User: Which surface of the target does this nanobody cover?

The target is a RelE/ParE family toxin from Roseospira navarrensis: MRGRGRSRRSPVAESALRWASPALKALKAMPNPVRETVSFALVQARMGLTHLKAKPMKGLGPGVFEVALTHKGDAYRLIYTTRVEGVVFVAHCFVKKSTSGIKTPKHIIDAAEQRLKNF

The starting nanobody is: QVQLVESGGGSVQAGGSLRLSCAASGSSLSFFLMGWYRQAPGKQRELVAAIINGRILLYADFVKGRFTISRDNAKNTVYLQMNSLKPEDTAVYYCKAELDSDPWFNSKDYYWGQGTQVTVSS

Backbone model:
């Protein structure tokens, strides 16, 4: 650990990544291409950047983002926040089946909101 | 424990090239992320390029095709080929590695090298 490169005079430029346990479990069950895109988006978030597919999420307060992507006709969503300095917290990860045209279901929004309060 | 050994830094004139290497050593080496960061005087450390899950390449926007990250899995080594260097690329370049087959819990299993200086003159 002594070669960590951290300067005593410079702040750490990178946020820690934290997960709601159900969100991590859901992501692990997703297809590899989905997990790869999510990994890319989260590395960018840890660096204070925003992935092209990440959009601010209405109704969950400032600093909350949704990554939306499609794979083989299914819509995948990741909800994360950067509102706490030094932390990227992933509150939800889920799939919308291809037969659904409905916006994010209320129970998903409610679950994400509760996890955002408690991390 | 993991140690990262960086090499390839030095001084070049603008328009020149350098190749950085970072070799990881230690027991039990399975990396979620290996990559390069840089820090110029008075600035925050910033990502340059990374390989995620051994497959996904990420470059900072300022790279604009000038740098290429690559890896040799057998040696747990990543390389940064830096072409068309500019004076604003002058910085200490750090290698980072994040371990774990479950990288999503990686907040405590990351390592930094000591850094190698890159200096680009006008």
């Amino acid at each position: 650990m002594r070669g960590r490169g951290r300067s005593r005079r410079s702040p750490v430029a990178e946020s820690a990544l934290r997960w709601a346990s159900p969100a991590l479990k859901a992501l692990k069950a997703m297809p590899n291409p989905v997990r790869e895109t999510v990994s890319f988006a989260l590395v960018q978030a840890r660096m204070g950047l925003t992935h092209l597919k990440a959009k601010p999420m209405k109704g969950l307060g400032p600093g909350v983002f949704e990554v939306a992507l499609t794979h083989k006709g299914d819509a995948y969503r990741l909800i994360y926040t950067t509102r706490v300095e030094g932390v990227v917290f992933v509150a939800h990860c889920f799939v919308k089946k291809s037969t659904s045209g409905i916006k994010t279901p209320k129970h998903i929004i409610d679950a994400a909101e509760q996890r955002l309060k408690n991390f | 424990q993991v140690q990262l050994v960086e090499s390839g830094g030095g001084s070049v004139q603008a328009g020149g090239s350098l190749r950085l290497s970072c070799a990881a050593s230690g027991s039990s080496l399975s990396f979620f992320l290996m990559g390069w960061y840089r820090q110029a005087p008075g600035k925050q450390r910033e990502l340059v390029a990374a390989i995620i899950n051994g497959r996904i390449l990420l470059y900072a926007d300022f790279v604009k095709g000038r740098f290429t990250i690559s890896r040799d899995n057998a040696k747990n080594t990543v390389y940064l080929q830096m072409n068309s260097l500019k004076p604003e690329d002058t910085a200490v370049y750090y290698c980072k590695a994040e371990l774990d087959s479950d990288p999503w819990f990686n907040s405590k299993d990351y390592y930094w090298g000591q850094g190698t200086q890159v200096t680009v003159s006008s």

Reply: It covers a helix running from about R35 to M47 of the toxin, where hydrophobic F40 and V43 sit among polar and charged residues. It also reaches the helix bearing L24 and K28, the strand at W19 and the loop around E14. Every structure and outcome here is computed, and no experiment supports the judgments about binding. Numbering runs sequentially along each chain, without an antibody scheme. Mutations are always in the nanobody, and each mutant is compared with the parent, the best design so far.

User: What does L57K+L58I do in CDR2? L57 has no stable contact, while L58 rests against the target's Q44.

Reply: The mutant performs about like the parent in silico, so neither mutation is kept. K57 only grazes the target's F40, and I58 lies against F40 and V43. Position 58 may simply trade one contact for others of similar worth.

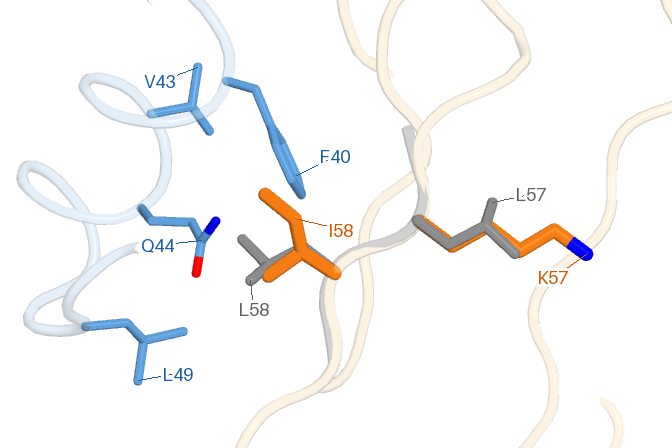
L57K+L58I near target F40, V43 and Q44, with old side chains in gray, new ones in orange and target residues in blue. Dashes in these pictures mark polar contacts in a single prediction; the discussion ignores those that don't recur across predictions.

User: How about K96R+D102E in CDR3? K96 forms a salt bridge with the target's E14 near the like-charged R46, and D102 has no regular partner.

Reply: Predicted stability is essentially unchanged, and the parent stays. R96 has the same neighbors as the lysine, while E102 reaches the target's K28 as the nanobody repositions. That new salt bridge brings no net gain, perhaps because exposed charges are already well solvated.

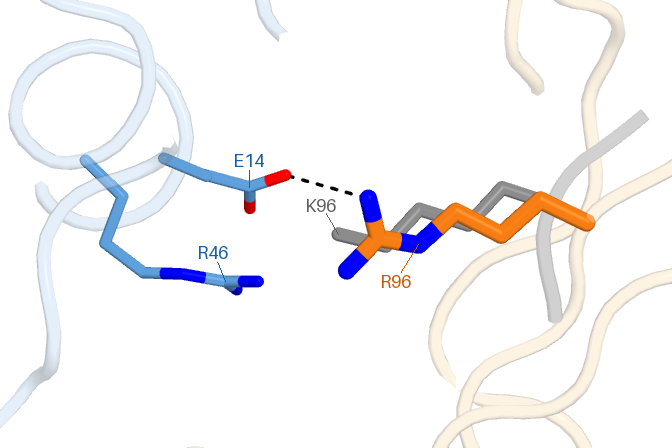
K96R with target E14 and R46.

User: And D102I alone, at that same unpartnered aspartate?

Reply: It is predicted to destabilize the complex and is dropped. No reliable binding arrangement emerges, so contacts cannot explain the result. Since glutamate is tolerated alongside K96R, the loop may prefer a polar or acidic residue here.

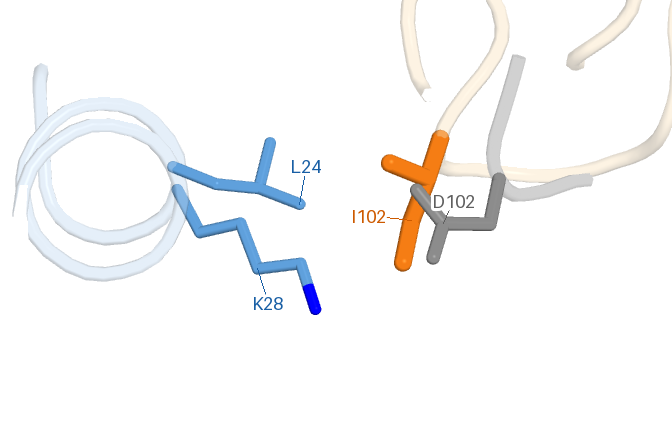
D102I with target L24 and K28.

User: In CDR1, F32 leans on the target's S39. What happens with F32Q?

Reply: This mutant underperforms in silico, and the phenylalanine stays. Its placement on the toxin is uncertain. A plausible inference is that the ring supplies a broad nonpolar surface that flexible, polar glutamine cannot.

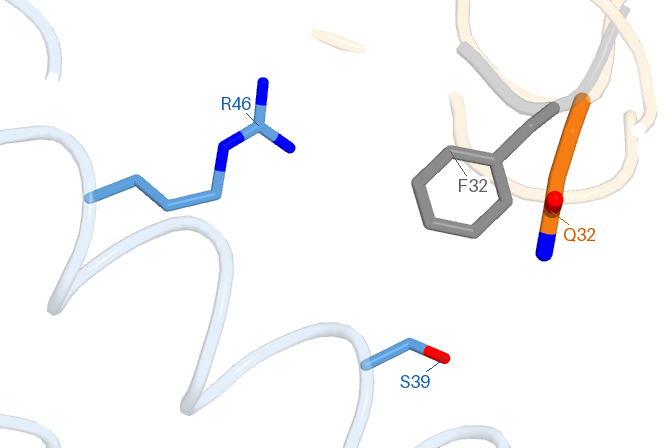
F32Q, overlaid on the parent's pose, with target S39 and R46.

User: What of L33D+R55Q? L33 in CDR1 brushes the target's V43, and R55 in CDR2 forms a salt bridge with its E36.

Reply: The pair is predicted to destabilize the complex and is discarded. Again the docking is too uncertain to read. Placing a carboxylate beside valine could be costly, as could removing the charge opposite E36, and the two effects cannot be separated.

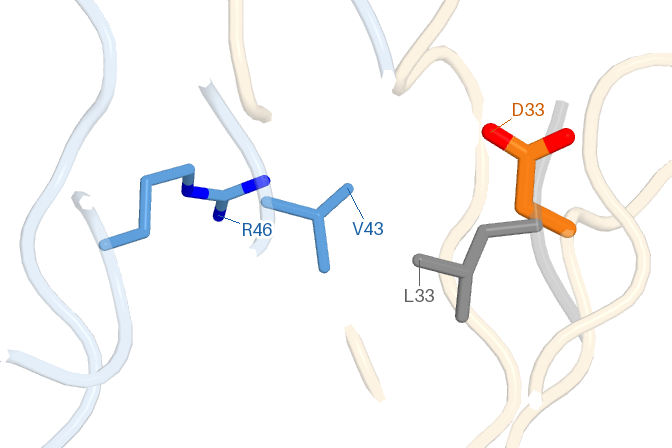
L33D with target V43 and R46.

User: Take R55K+I56F. R55 has that bridge to the target's E36, and I56 sits against its F40.

Reply: This mutant outperforms in silico and becomes the parent. K55 preserves the bridge, and F56 contacts both E36 and F40. The nanobody settles differently: its N53 hydrogen-bonds to the target's S39 and its W112 meets P11, while its K96 and E98 lose contact with R46, costing E98 a salt bridge. The larger ring probably covers more of the helix, though neither mutation can be credited alone.

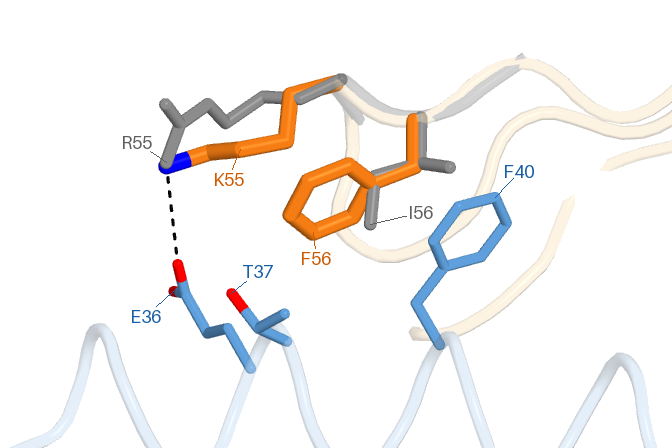
R55K+I56F with target E36, T37 and F40.

User: What follows from N53K+F56R in CDR2? N53 touches the target's E36 and hydrogen-bonds to S39, and F56 covers E36 and F40.

Reply: The prediction is a less stable complex, so the parent is retained. K53 finds no lasting partner, and R56 only skims the target's E36, T37 and F40. The nanobody's F32 loses S39 and V43, and its Y37 loses V12, although E98 regains R46. Extra positive charge near E36 apparently cannot replace a close fit.

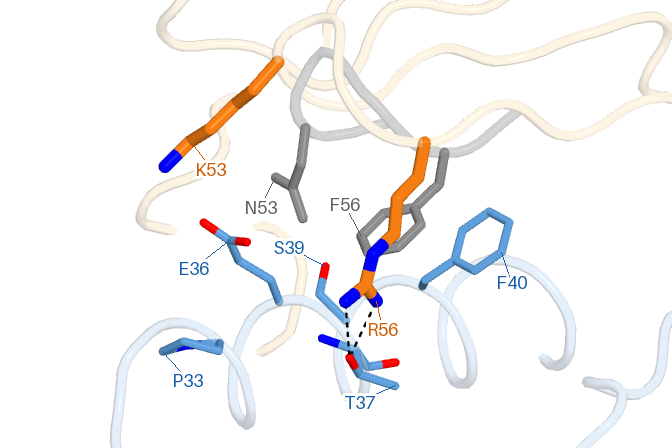
N53K+F56R with target E36, S39 and F40.

User: And F32K+K108E? F32 now contacts the target's S39 and V43, while K108 in CDR3 lies near the like-charged R46.

Reply: It underperforms in silico and is set aside. K32 hardly reaches S39 and V43, and E108 makes only glancing contact with the target's R2, G3 and R6. Removing the like charge and restoring the nanobody's E98 bridge to R46 do not suffice. Given F32Q, losing the ring is the likelier cause.

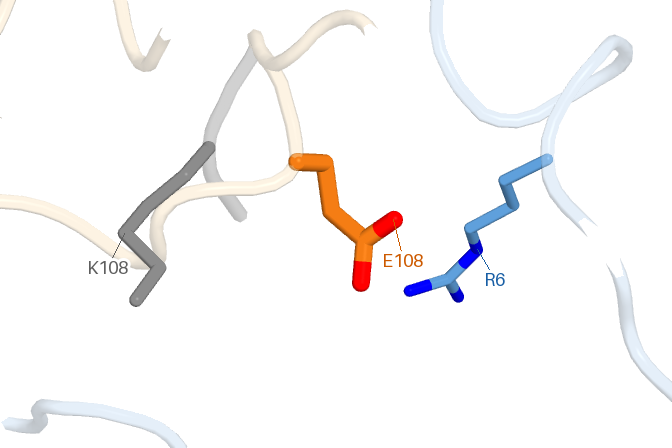
K108E with target R6.

User: Y110 in CDR3 loosely brushes the target's N-terminal stretch from G5 to S10. What does Y110D do?

Reply: It leaves predicted stability about where it was and is not adopted. The binding geometry changes, and D110 has no persistent contact despite the arginines in that stretch. The segment may be too mobile to hold a salt bridge.

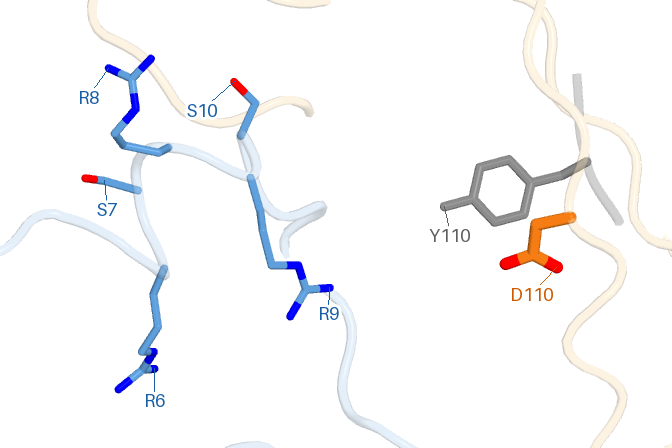
Y110D with target residues R6 to S10.

User: What about I52V in CDR2, where the isoleucine contacts the target's F40?

Reply: This mutation is predicted to stabilize the complex, giving a new parent. The nanobody reseats itself, and V52 touches both F40 and V43. Valine is one carbon smaller yet still hydrophobic, which may let the loop fit more snugly against the helix.

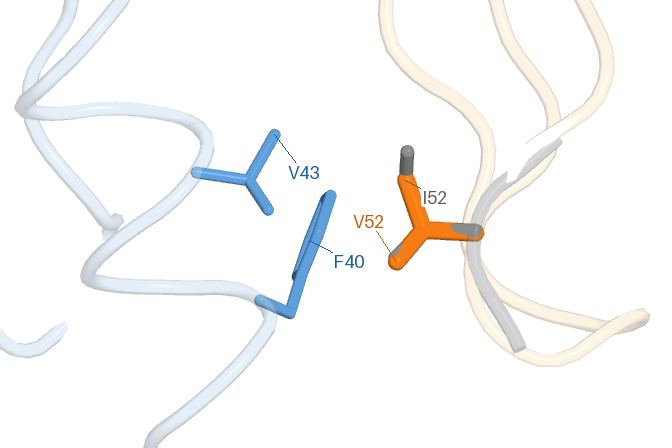
I52V with target F40 and V43.

User: How does L58I+P103R fare? L58 now touches the target's F40, Q44 and L49, and P103 in CDR3 has no consistent contact.

Reply: The mutant outperforms in silico, and both mutations carry forward. In an adjusted pose, I58 lies against the target's F40 and M47. R103 comes near the target's R35, a like-charge pairing that does not explain a gain. Isoleucine may fit better here, or removing proline may relax the loop. L58I brought no gain alongside L57K in the starting design, so the credit is unresolved.

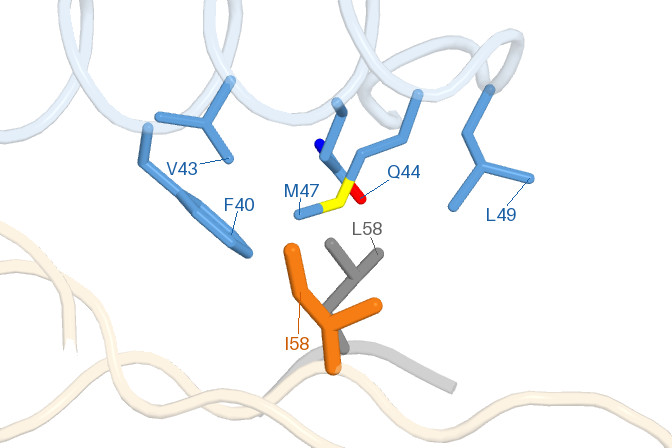
L58I with target F40, V43, Q44, M47 and L49.

User: Consider F31I+F105G. F31 in CDR1 has no steady partner, and F105 in CDR3 rests on the target's L24.

Reply: Together they are predicted to stabilize the complex, and this becomes the parent. I31 also lacks a partner, G105 just grazes the target's L17, and the nanobody's L33 now presses against V43. Glycine might give the loop freedom to seat the neighboring W104, but the contacts do not show which mutation helps.

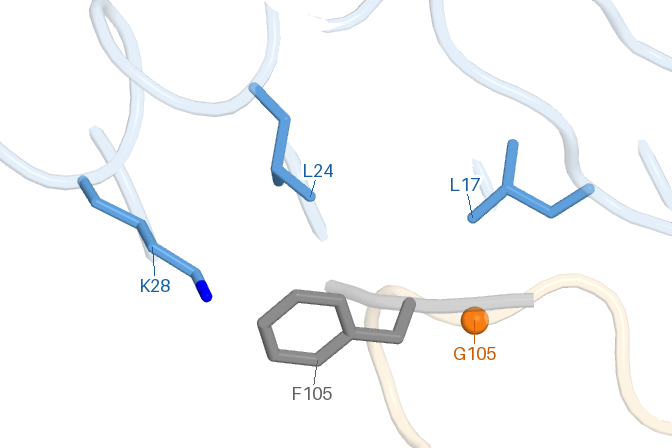
F105G with target L17, L24 and K28.

User: N106 in CDR3 makes no lasting contact with the toxin. What does N106R change?

Reply: Very little in silico, so the asparagine remains. R106 finds no partner either, suggesting that this position lies outside the working interface.

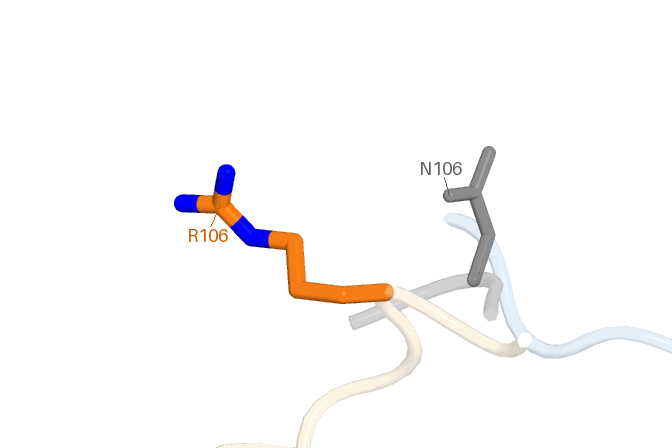
N106R, with no target residue close enough to be drawn.

User: And Y110F, with the tyrosine now only skimming the target's S7?

Reply: The mutant is level with the parent in silico and is not kept. F110 lightly touches the target's R6 and R46. With aspartate also neutral earlier, neither the hydroxyl nor the ring seems important.

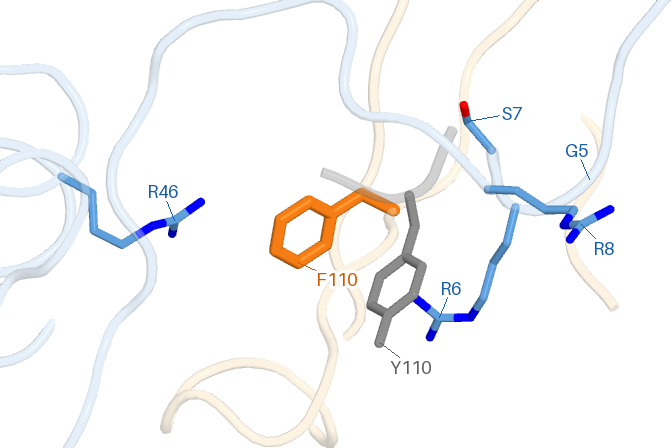
Y110F with target R6, S7, R8 and R46.

User: What about I58T+G105V? I58 contacts the target's F40, Q44 and M47, and G105 grazes its L17.

Reply: This combination is predicted to destabilize the complex and is rejected. T58 retains only F40, and V105 has no stable contact, although the nanobody's N106 picks up the target's A16. Smaller, more polar threonine probably covers the helix less well, and valine may also constrain CDR3.

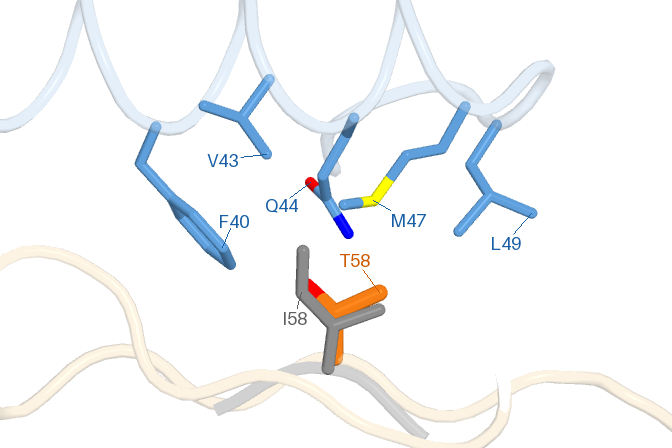
I58T with target F40, Q44 and M47.

User: What does L33I+S107T do? L33 presses against the target's V43, and S107 in CDR3 lightly touches its S7.

Reply: It underperforms in silico, leaving the parent in place. I33 still meets V43 and T107 has no regular contact, but the nanobody moves and its W112 loses the target's V12. Both new residues branch at the beta carbon, so either might disturb the local fit.

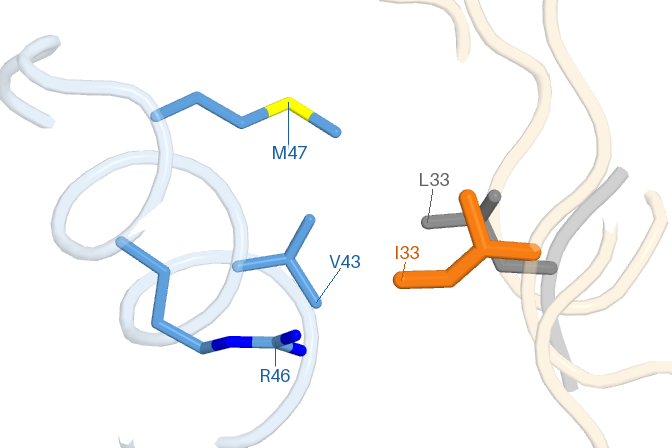
L33I with target V43, R46 and M47.

User: Which design comes out best overall?

Reply: The one carrying F31I+I52V+R55K+I56F+L58I+P103R+F105G. It far outperforms the starting nanobody in silico, and its interface is predicted with confidence.

Its sequence is: QVQLVESGGGSVQAGGSLRLSCAASGSSLSIFLMGWYRQAPGKQRELVAAIVNGKFLIYADFVKGRFTISRDNAKNTVYLQMNSLKPEDTAVYYCKAELDSDRWGNSKDYYWGQGTQVTVSS

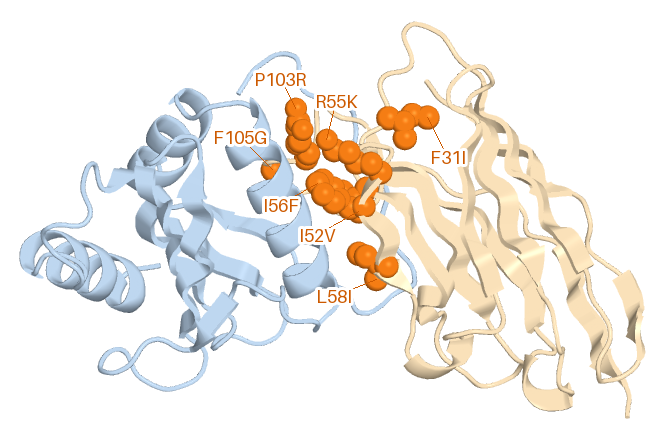
The whole final complex, with the target in pale blue, the nanobody in pale orange and side chains that differ from the start as orange spheres.

User: So what does this target want from a binder?

Reply: The predictions favor close hydrophobic coverage of the target's S39, F40, V43 and M47. The nanobody supplies it with an aromatic ring at 32, leucines at 33 and 47, a compact valine at 52, phenylalanine at 56 and isoleucine at 58. Beside that patch, its N53 hydrogen-bonds to S39, and a positive charge at 55 pairs with E36.

Other contacts come from residues whose importance is not tested separately. The nanobody's W104 makes a backbone hydrogen bond to the target's W19 and nestles among W19, L24, L27, R35 and S39. Its K96 and E98 pair with the target's E14 and R46, respectively, and its framework residues Y37, R45 and W112 cover the loop from P11 to E14.

The predictions argue against polar or charged replacements at 32 and against isoleucine at 102. Less certainly, because those mutations come in pairs, they disfavor charged residues at 33, 53 and 56 and threonine at 58. Positions 106 and 110 appear tolerant, and an added salt bridge at the edge does not necessarily improve predicted binding.